# Substitutions in an antibody Fv against an Actinomycetes helix-turn-helix protein

The starting design was an antibody Fv that sat against a largely helical surface of its target, a helix-turn-helix domain-containing protein from Actinomycetes. All structures and outcomes here were computed rather than measured, and real binding may differ.

Target sequence: MPKRFIQLADVAEILDISAAQAYALVRSGELPAIKVGGRGQWRVETSELEDYIQRMYTETRDFVAKHPFGQTDAEG

Starting design: VH: QVQLVQSGAEVKKPGASVKVSCKAFGYTFTKYSIHWVRQAPGQGLEWVGWILIKIDLINYAQKFQGRVTMTRDTSISTAYMELSRLRSDDTAVYYCARAGIKRPALDIWGQGTMVTVSS VL: DIQMTQSPSSVSASVGDRVTIACRASESVNFNLNWYQQRPGKAPQLLIYAATILASGVPSRFSGSGSGTDFTLTINSLQPEDFATYYCQQAMFSTSTFGGGTKLEIK

In silico complex, binder last:
Amino acid sequence: MPKRFIQLADVAEILDISAAQAYALVRSGELPAIKVGGRGQWRVETSELEDYIQRMYTETRDFVAKHPFGQTDAEG
Amino acid sequence: QVQLVQSGAEVKKPGASVKVSCKAFGYTFTKYSIHWVRQAPGQGLEWVGWILIKIDLINYAQKFQGRVTMTRDTSISTAYMELSRLRSDDTAVYYCARAGIKRPALDIWGQGTMVTVSS
Amino acid sequence: DIQMTQSPSSVSASVGDRVTIACRASESVNFNLNWYQQRPGKAPQLLIYAATILASGVPSRFSGSGSGTDFTLTINSLQPEDFATYYCQQAMFSTSTFGGGTKLEIK
């Protein structure tokens, strides 16, 4: 499969998050990205987005395992 | 009722192209992806690729890169797969299937479209 | 690409038997493993997703286990309608690969 770079707006749609949240992810380095072109537009490799999604599922699974149903009511 | 309905069987000669349609009913088409999966007679399932409907983002299995094109028309809730430069080993049933985006599971399948490539 | 290996390629069993089918990934897929049932002449149907979660309407005699590279589908107390071909699938956001299938035949 060829690598594919996607725009930050696409990241926001795929992850179902706001544009501000997507920007925060790339700005913080949580989601590795590059700036390209004369205006420094953000681009994210699909492989990096895959890795991010897998990390989030792992973290959620670890959270759920440590905080069984009912125990997490105070958090959310 | 949630379902995917595919176009009818096709018979093609080697070197031709085929375009299979997949019409969605009963759900918000733009909230999901459509995957294409094929199955040669007597063989297993082979993933061809996916299309994220809302943003028209596409990914093909490496084997099909350069010969397959996936498109959609959101106004009629229809996805398409076109396979070009057909050869006899492309003879298969071609399925479309719906999946969620982040954790894909193919939960709704079309009925399949038989494509036969023969000289 | 991640390779998915199913074993056995076929199994012969009787109604009421317990059957297990194995699926091995060439590298870790975490819990991104789905199972499908395909009856002759029909489209596949989702049985299990995320390695262990039964899809809607699937009987409780089906169960999935495993994570990482080694996964198992178990069918307890086989019923006549369970004689079919079973496929595992690694299903990442970006790509997907099916196992070769396991045909479950009546003994």
């Amino acid at each position: 499969m060829p690598k594919r770079f996607i725009q930050l707006a696409d990241v926001a749609e795929i992850l179902d998050i706001s544009a501000a949240q997507a920007y925060a992810l790339v700005r913080s380095g949580e989601l590795p990205a590059i700036k390209v072109g004369g205006r420094g537009q953000w681009r994210v490799e699909t492989s990096e987005l895959e890795d991010y999604i897998q990390r989030m599922y792992t973290e959620t699974r670890d959270f759920v395992a440590k905080h069984p149903f009912g125990q997490t009511d105070a958090e959310g | 009722q949630v379902q995917l309905v595919q176009s009818g069987a096709e018979v093609k000669k080697p070197g031709a192209s085929v375009k299979v349609s997949c019409k969605a009913f009963g759900y918000t088409f733009t909230k999901y992806s459509i995957h294409w999966v094929r199955q040669a007679p007597g063989q297993g399932l082979e993933w061809v690729g996916w299309i994220l409907i809302k943003i028209d983002l596409i990914n093909y299995a490496q084997k099909f890169q350069g010969r397959v094109t996936m498109t959609r028309d959101t106004s009629i809730s229809t996805a398409y797969m076109e396979l070009s430069r057909l050869r006899s080993d492309d003879t298969a049933v071609y399925y479309c299937a719906r999946a969620g985006i982040k954790r894909p599971a193919l939960d709704i399948w079309g009925q399949g479209t038989m494509v036969t490539v023969s000289s | 690409d991640i390779q998915m290996t199913q074993s056995p390629s076929s199994v012969s069993a009787s109604v009421g038997d317990r059957v297990t089918i194995a699926c091995r990934a060439s590298e870790s897929v975490n819990f991104n493993l789905n199972w499908y049932q395909q009856r002759p002449g029909k489209a596949p149907q989702l049985l299990i997703y995320a390695a262990t979660i039964l899809a809607s309407g699937v009987p409780s005699r089906f169960s999935g286990s495993g994570s990482g590279t080694d996964f198992t589908l178990t069918i307890n107390s086989l019923q006549p309608e369970d004689f079919a071909t079973y496929y595992c699938q690694q299903a990442m956001f970006s790509t997907s690969t099916f196992g070769g299938g396991t045909k479950l035949e009546i003994k």

Binder residues are marked VH or VL and numbered sequentially along each chain, without an antibody numbering scheme.

In CDR-H2, VH L52 lay against target I14, VH I55 against target D10, E13 and I14, and VH L57 against target I6, while VH K54 formed a salt bridge with target E13. In CDR-H3, VH I101 touched target I14 and VH K102 touched target L15. VH R103 rested on target Y57 and shared a backbone hydrogen bond with it.

In CDR-L1, VL F31 met target R61 and VL N32 hydrogen-bonded to target Q54. CDR-L3 gathered around target E50, with VL M92 packed against it and VL F93 and S94 hydrogen-bonded to it. VL F93 also lay among target I14, L49 and I53.

## 1. VH R103W

VH R103W, in CDR-H3, was predicted to bind worse than the starting design. The arginine had supplied packing and a backbone hydrogen bond at target Y57, whereas the tryptophan variant could not be placed reliably on the target. Tryptophan can stack with tyrosine, but its rigid ring may have been a poor replacement for a flexible, charged chain. The start remained the working design.

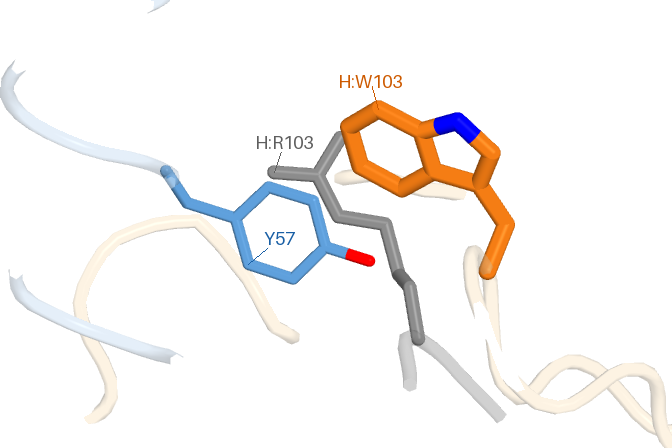
VH R103W is overlaid on the earlier design's pose beside target Y57, with the old side chain gray, the new one orange and the target blue. These views use one predicted model apiece and draw its polar contacts as dashes; a bond that most other predictions lack is treated as absent in the text.

## 2. VL F31W

With VL F31W in CDR-L1, predicted binding was about the same. Either ring lay against target R61, as suits an aromatic face beside an arginine. Elsewhere, VH N59 picked up target P2 and VH K102 picked up target I53. Neither these contacts nor the larger ring brought a clear benefit, and phenylalanine was kept.

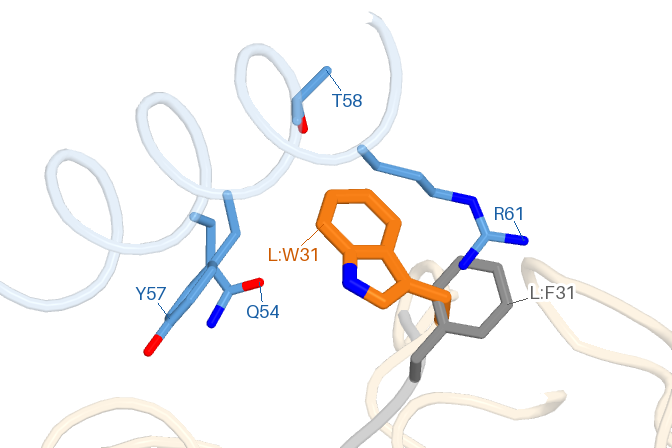
VL F31W is shown with target Q54, Y57, T58 and R61.

## 3. VH R103N

The VH R103N variant was predicted to bind worse. The arginine's packing and backbone hydrogen bond at target Y57 gave way to a complex too uncertain to describe. Asparagine is polar but short and neutral, so it may have lacked the reach to cover the tyrosine ring. The substitution was dropped.

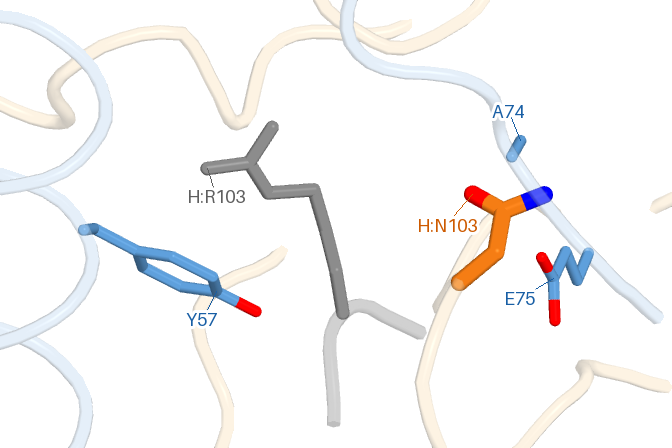
VH R103N is shown with target Y57, A74 and E75.

## 4. VH L57M

VH L57M, in CDR-H2, was predicted to bind better. Leucine had touched only target I6, on a strand, and methionine kept that contact while extending to target R4 in the adjoining loop. VH K102 also gained a contact with target I53. The longer, unbranched side chain probably followed this edge of the site more closely while staying nonpolar. VH M57 entered the working design.

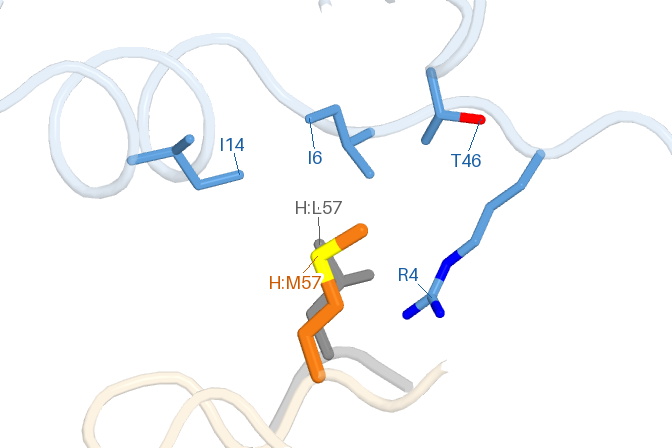
VH L57M is shown with target R4, I6, I14 and T46.

## 5. VL N30G

After VL N30G in CDR-L1, the Fv was predicted to bind far worse than the working design. The asparagine had only grazed target Q54 and T58, yet the glycine variant had no dependable placement. Such light contacts do not explain so large a loss. Glycine may have loosened the loop that also presented VL F31 and N32 to the target. Asparagine stayed.

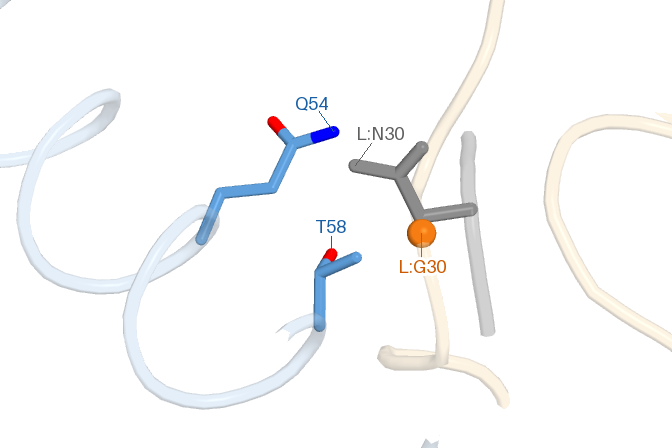
VL N30G is shown with target Q54 and T58.

## 6. VL M92S

VL M92S, in CDR-L3, was predicted to bind far worse. Methionine had lain against target E50, and with serine the arrangement of the complex was uncertain. Even a charged residue such as glutamate has a hydrocarbon stem that a long nonpolar side chain can cover, and serine was probably too small to do so. The working design kept methionine.

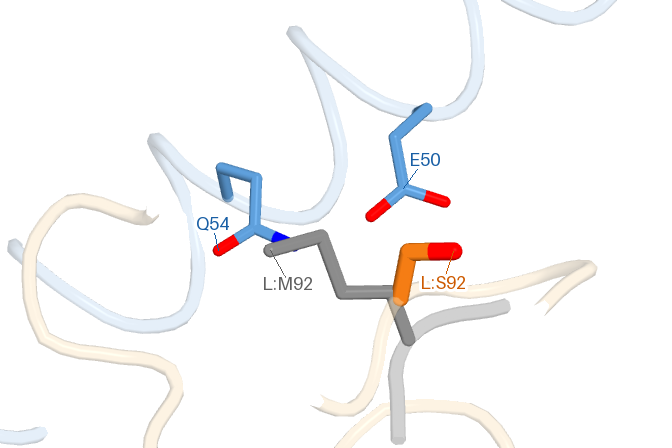
VL M92S is shown with target E50 and Q54.

## 7. VH R103N alongside VH M57

Repeated on the design carrying VH M57, VH R103N was predicted to bind far worse. Here the arginine had rested on target Y57 while sitting near the like charge of target R61. Asparagine removed that possible repulsion but again yielded no trustworthy pose. Whatever arginine contributed apparently outweighed the cost of its positive neighbor, and it was retained.

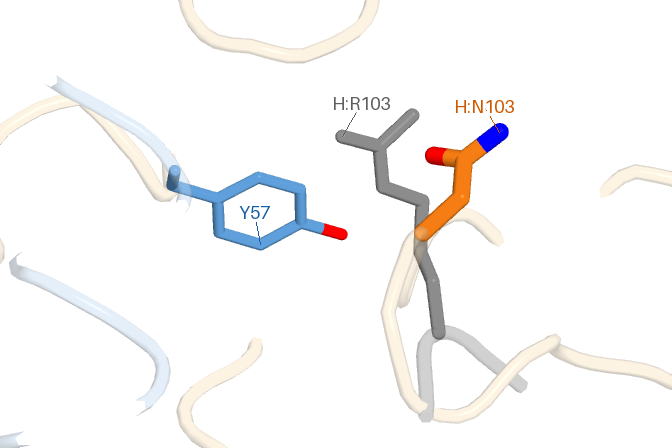
VH R103N is shown with target Y57.

## 8. VL S94I

VL S94I, in CDR-L3, left predicted binding essentially unchanged. Serine had held target E50 through both side-chain and backbone hydrogen bonds. Isoleucine kept the backbone bond and replaced the other with packing against target T46 and E50. The gain and loss may have roughly canceled, and the substitution was not carried forward.

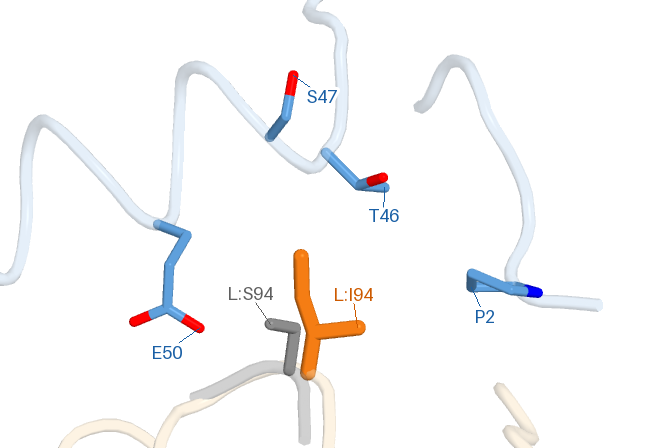
VL S94I is shown with target P2, T46, S47 and E50.

## 9. VL F93I

The CDR-L3 substitution VL F93I was predicted to bind far worse. Phenylalanine had nestled against target I14, L49, E50 and I53, with a backbone hydrogen bond to E50. No reliable complex emerged for isoleucine. Being hydrophobic was apparently insufficient here, perhaps because a shorter, branched side chain could not span the patch that the ring had covered. Phenylalanine remained.

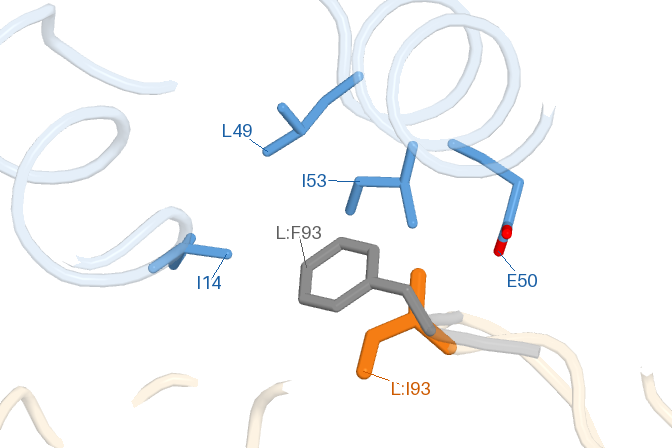
VL F93I is overlaid on the earlier design's pose, with target I14, L49, E50 and I53.

## 10. VH K102L

With VH K102L in CDR-H3, the Fv was predicted to bind about as well as before. Lysine had lain against target L15, I53 and Y57, and leucine kept these partners while adding target I14. This suggests that lysine served mainly through its hydrocarbon chain, a role leucine could fill without a charge. The working design was left as it was.

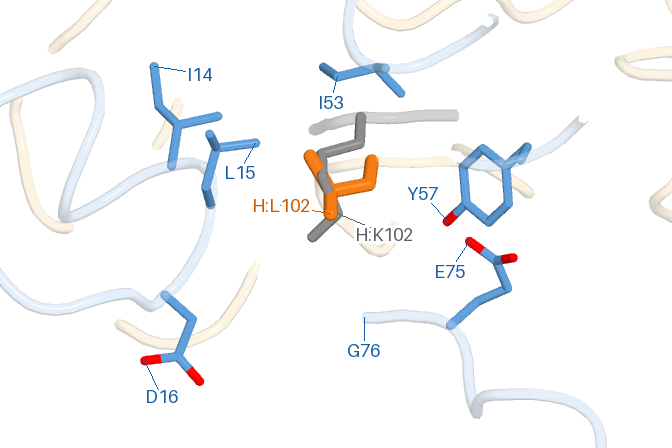
VH K102L is shown with target residues including I14, L15, D16, I53 and Y57.

## 11. VL I53W

VL I53W, in CDR-L2, made no clear difference to predicted binding. The isoleucine had no consistent contact with the target, and even the much larger tryptophan only brushed target R61. The position seemed too peripheral for added bulk to matter, and tryptophan was not adopted.

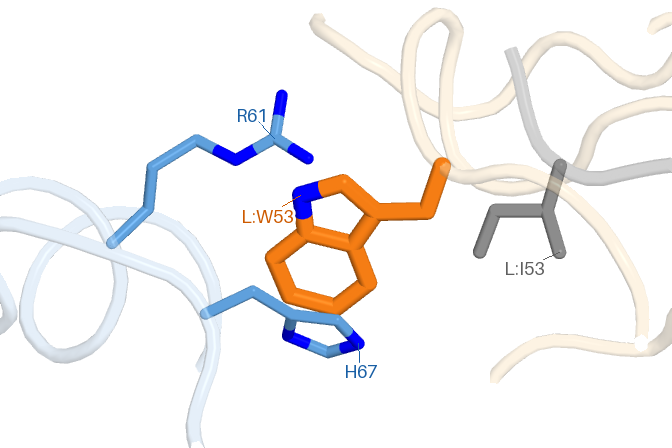
VL I53W is shown with target R61 and H67.

## 12. VH L52I

The VH L52I variant, altered in CDR-H2, was predicted to bind better. Both side chains touched target I14, so the contacts alone do not explain the gain. Isoleucine branches closer to the backbone than leucine, which may have refined the fit or steadied the loop. VH I52 joined VH M57 in the working design.

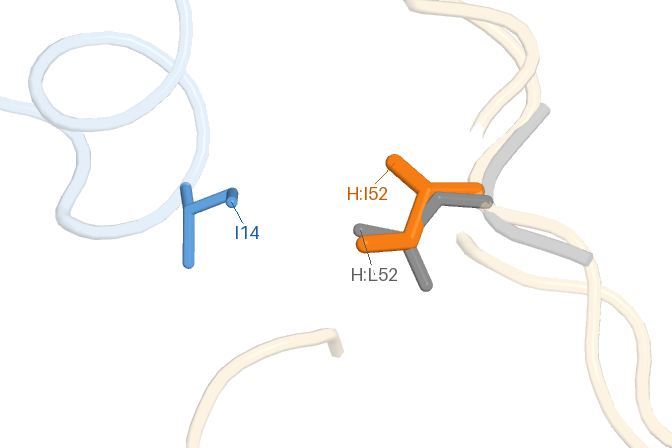
VH L52I is shown with target I14.

## 13. VL S94L

VL S94L was predicted to bind better. Leucine gave up serine's side-chain hydrogen bond to target E50, preserved the backbone bond, and settled against target T46 and E50. Isoleucine had made the same exchange without benefit in trial 8, before VH L52I was present. Leucine's shape may therefore have mattered more than hydrophobicity alone. VL L94 was carried forward.

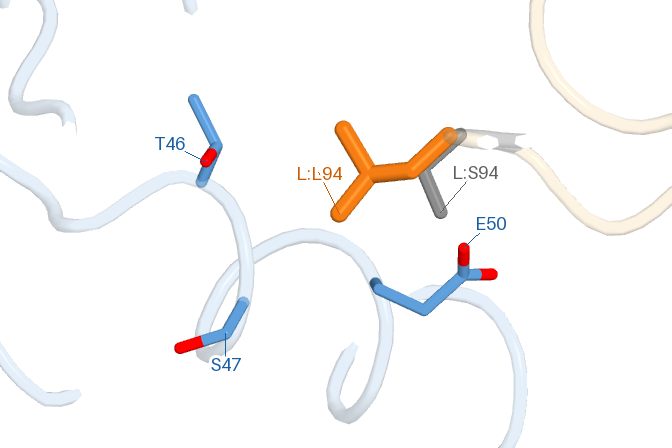
VL S94L is shown with target T46, S47 and E50.

## 14. VH I55K

With VH I55K in CDR-H2, the design was predicted to bind far worse. Isoleucine had covered target D10, E13 and I14 along a helix. Lysine still touched the acidic residues and formed a salt bridge with target D10, but it lost target I14. A salt bridge competes with solvation by water, and this one probably could not repay the lost nonpolar packing. Isoleucine was kept.

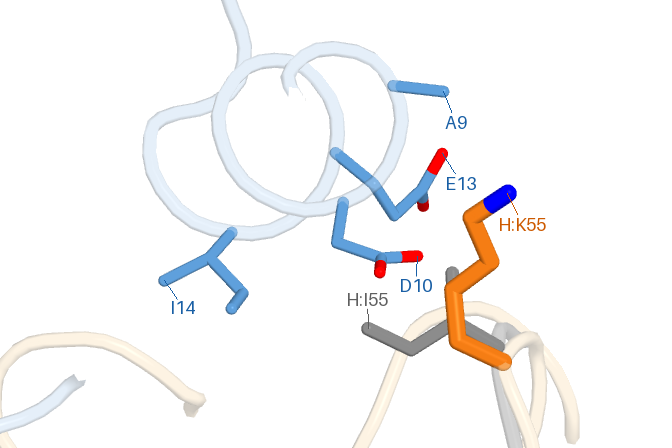
VH I55K is shown with target A9, D10, E13 and I14.

## 15. VL L94I

VL L94I was predicted to bind far worse. Locally, the isomers made the same contacts, lying against target T46 and E50 with a backbone hydrogen bond to E50. Farther away, VH M57 lost a contact it had by then made with target I14, and VH K102 lost target Y57.

Branching next to the backbone may have shifted how the whole Fv sat. Since isoleucine had been level with serine in trial 8, its effect may also have depended on the rest of the design. Leucine stayed in place.

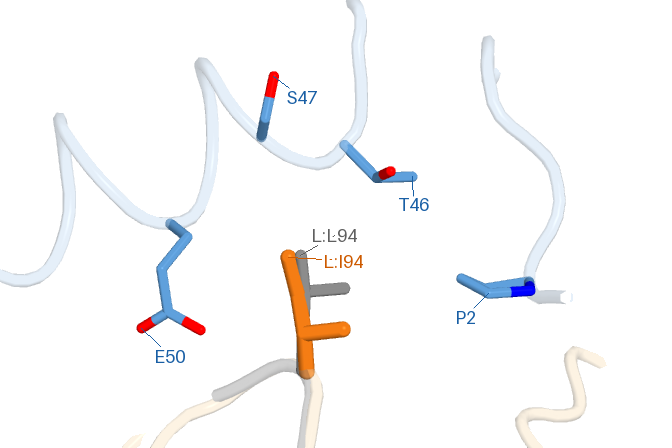
VL L94I is shown with target P2, T46, S47 and E50.

## 16. VL F93L

The VL F93L variant was predicted to bind worse. Leucine still reached target I14, L49 and I53 and kept the backbone hydrogen bond to target E50, but no longer packed against that glutamate. It seemed to mimic the ring more closely than isoleucine had, while still offering too little surface. Phenylalanine was retained.

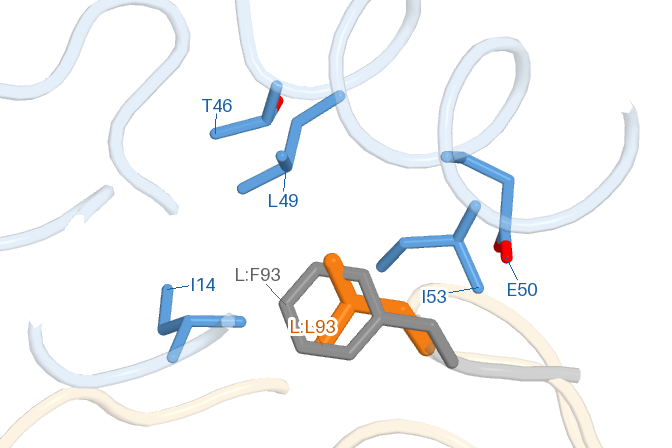
VL F93L is shown with target I14, T46, L49, E50 and I53.

## The final design

The best design overall carried VH L52I/L57M and VL S94L. It was predicted to bind far better than the start, with moderate confidence in the modeled interface.

Final design: VH: QVQLVQSGAEVKKPGASVKVSCKAFGYTFTKYSIHWVRQAPGQGLEWVGWIIIKIDMINYAQKFQGRVTMTRDTSISTAYMELSRLRSDDTAVYYCARAGIKRPALDIWGQGTMVTVSS VL: DIQMTQSPSSVSASVGDRVTIACRASESVNFNLNWYQQRPGKAPQLLIYAATILASGVPSRFSGSGSGTDFTLTINSLQPEDFATYYCQQAMFLTSTFGGGTKLEIK

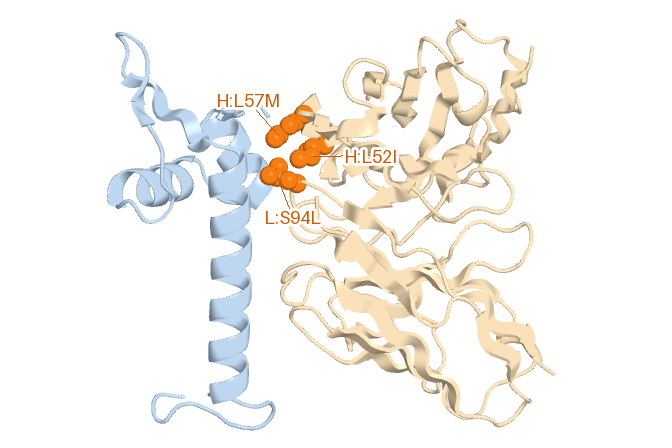
The whole final complex is shown with the target pale blue, the binder pale orange and the side chains that differ from the start as orange spheres.

## What this target wants from a binder

The predictions favored well-fitted nonpolar packing around target I14 and the neighboring L49 and I53. VH I52, I55, M57 and I101 converged on target I14, and VL F93 spanned the patch, where its aromatic ring outperformed both aliphatic replacements. At the edges, the preference was for a flexible methionine at VH 57 toward target R4 and I6, a leucine at VL 94 against target T46 and E50, and a long side chain such as methionine at VL 92.

Beside target Y57, arginine was favored at VH 103, while VH 102 accepted either lysine or leucine. Either aromatic tried at VL 31 suited target R61. The final model also had a salt bridge from VH K54 to target E13, hydrogen bonds from VL N30 and N32 to target Q54, and backbone hydrogen bonds joining CDR-L3 to target E50 and VH I58 to target R4, though most of these were not tested individually.

The predictions argued against shrinking VL M92 or F93, placing glycine at VL 30, replacing VH R103 with asparagine or tryptophan, and trading the packing of VH I55 for a salt bridge. Extra bulk at VL 31 or VL 53 offered no clear gain. Leucine and isoleucine were not interchangeable, as the models preferred isoleucine at VH 52 and leucine at VL 94.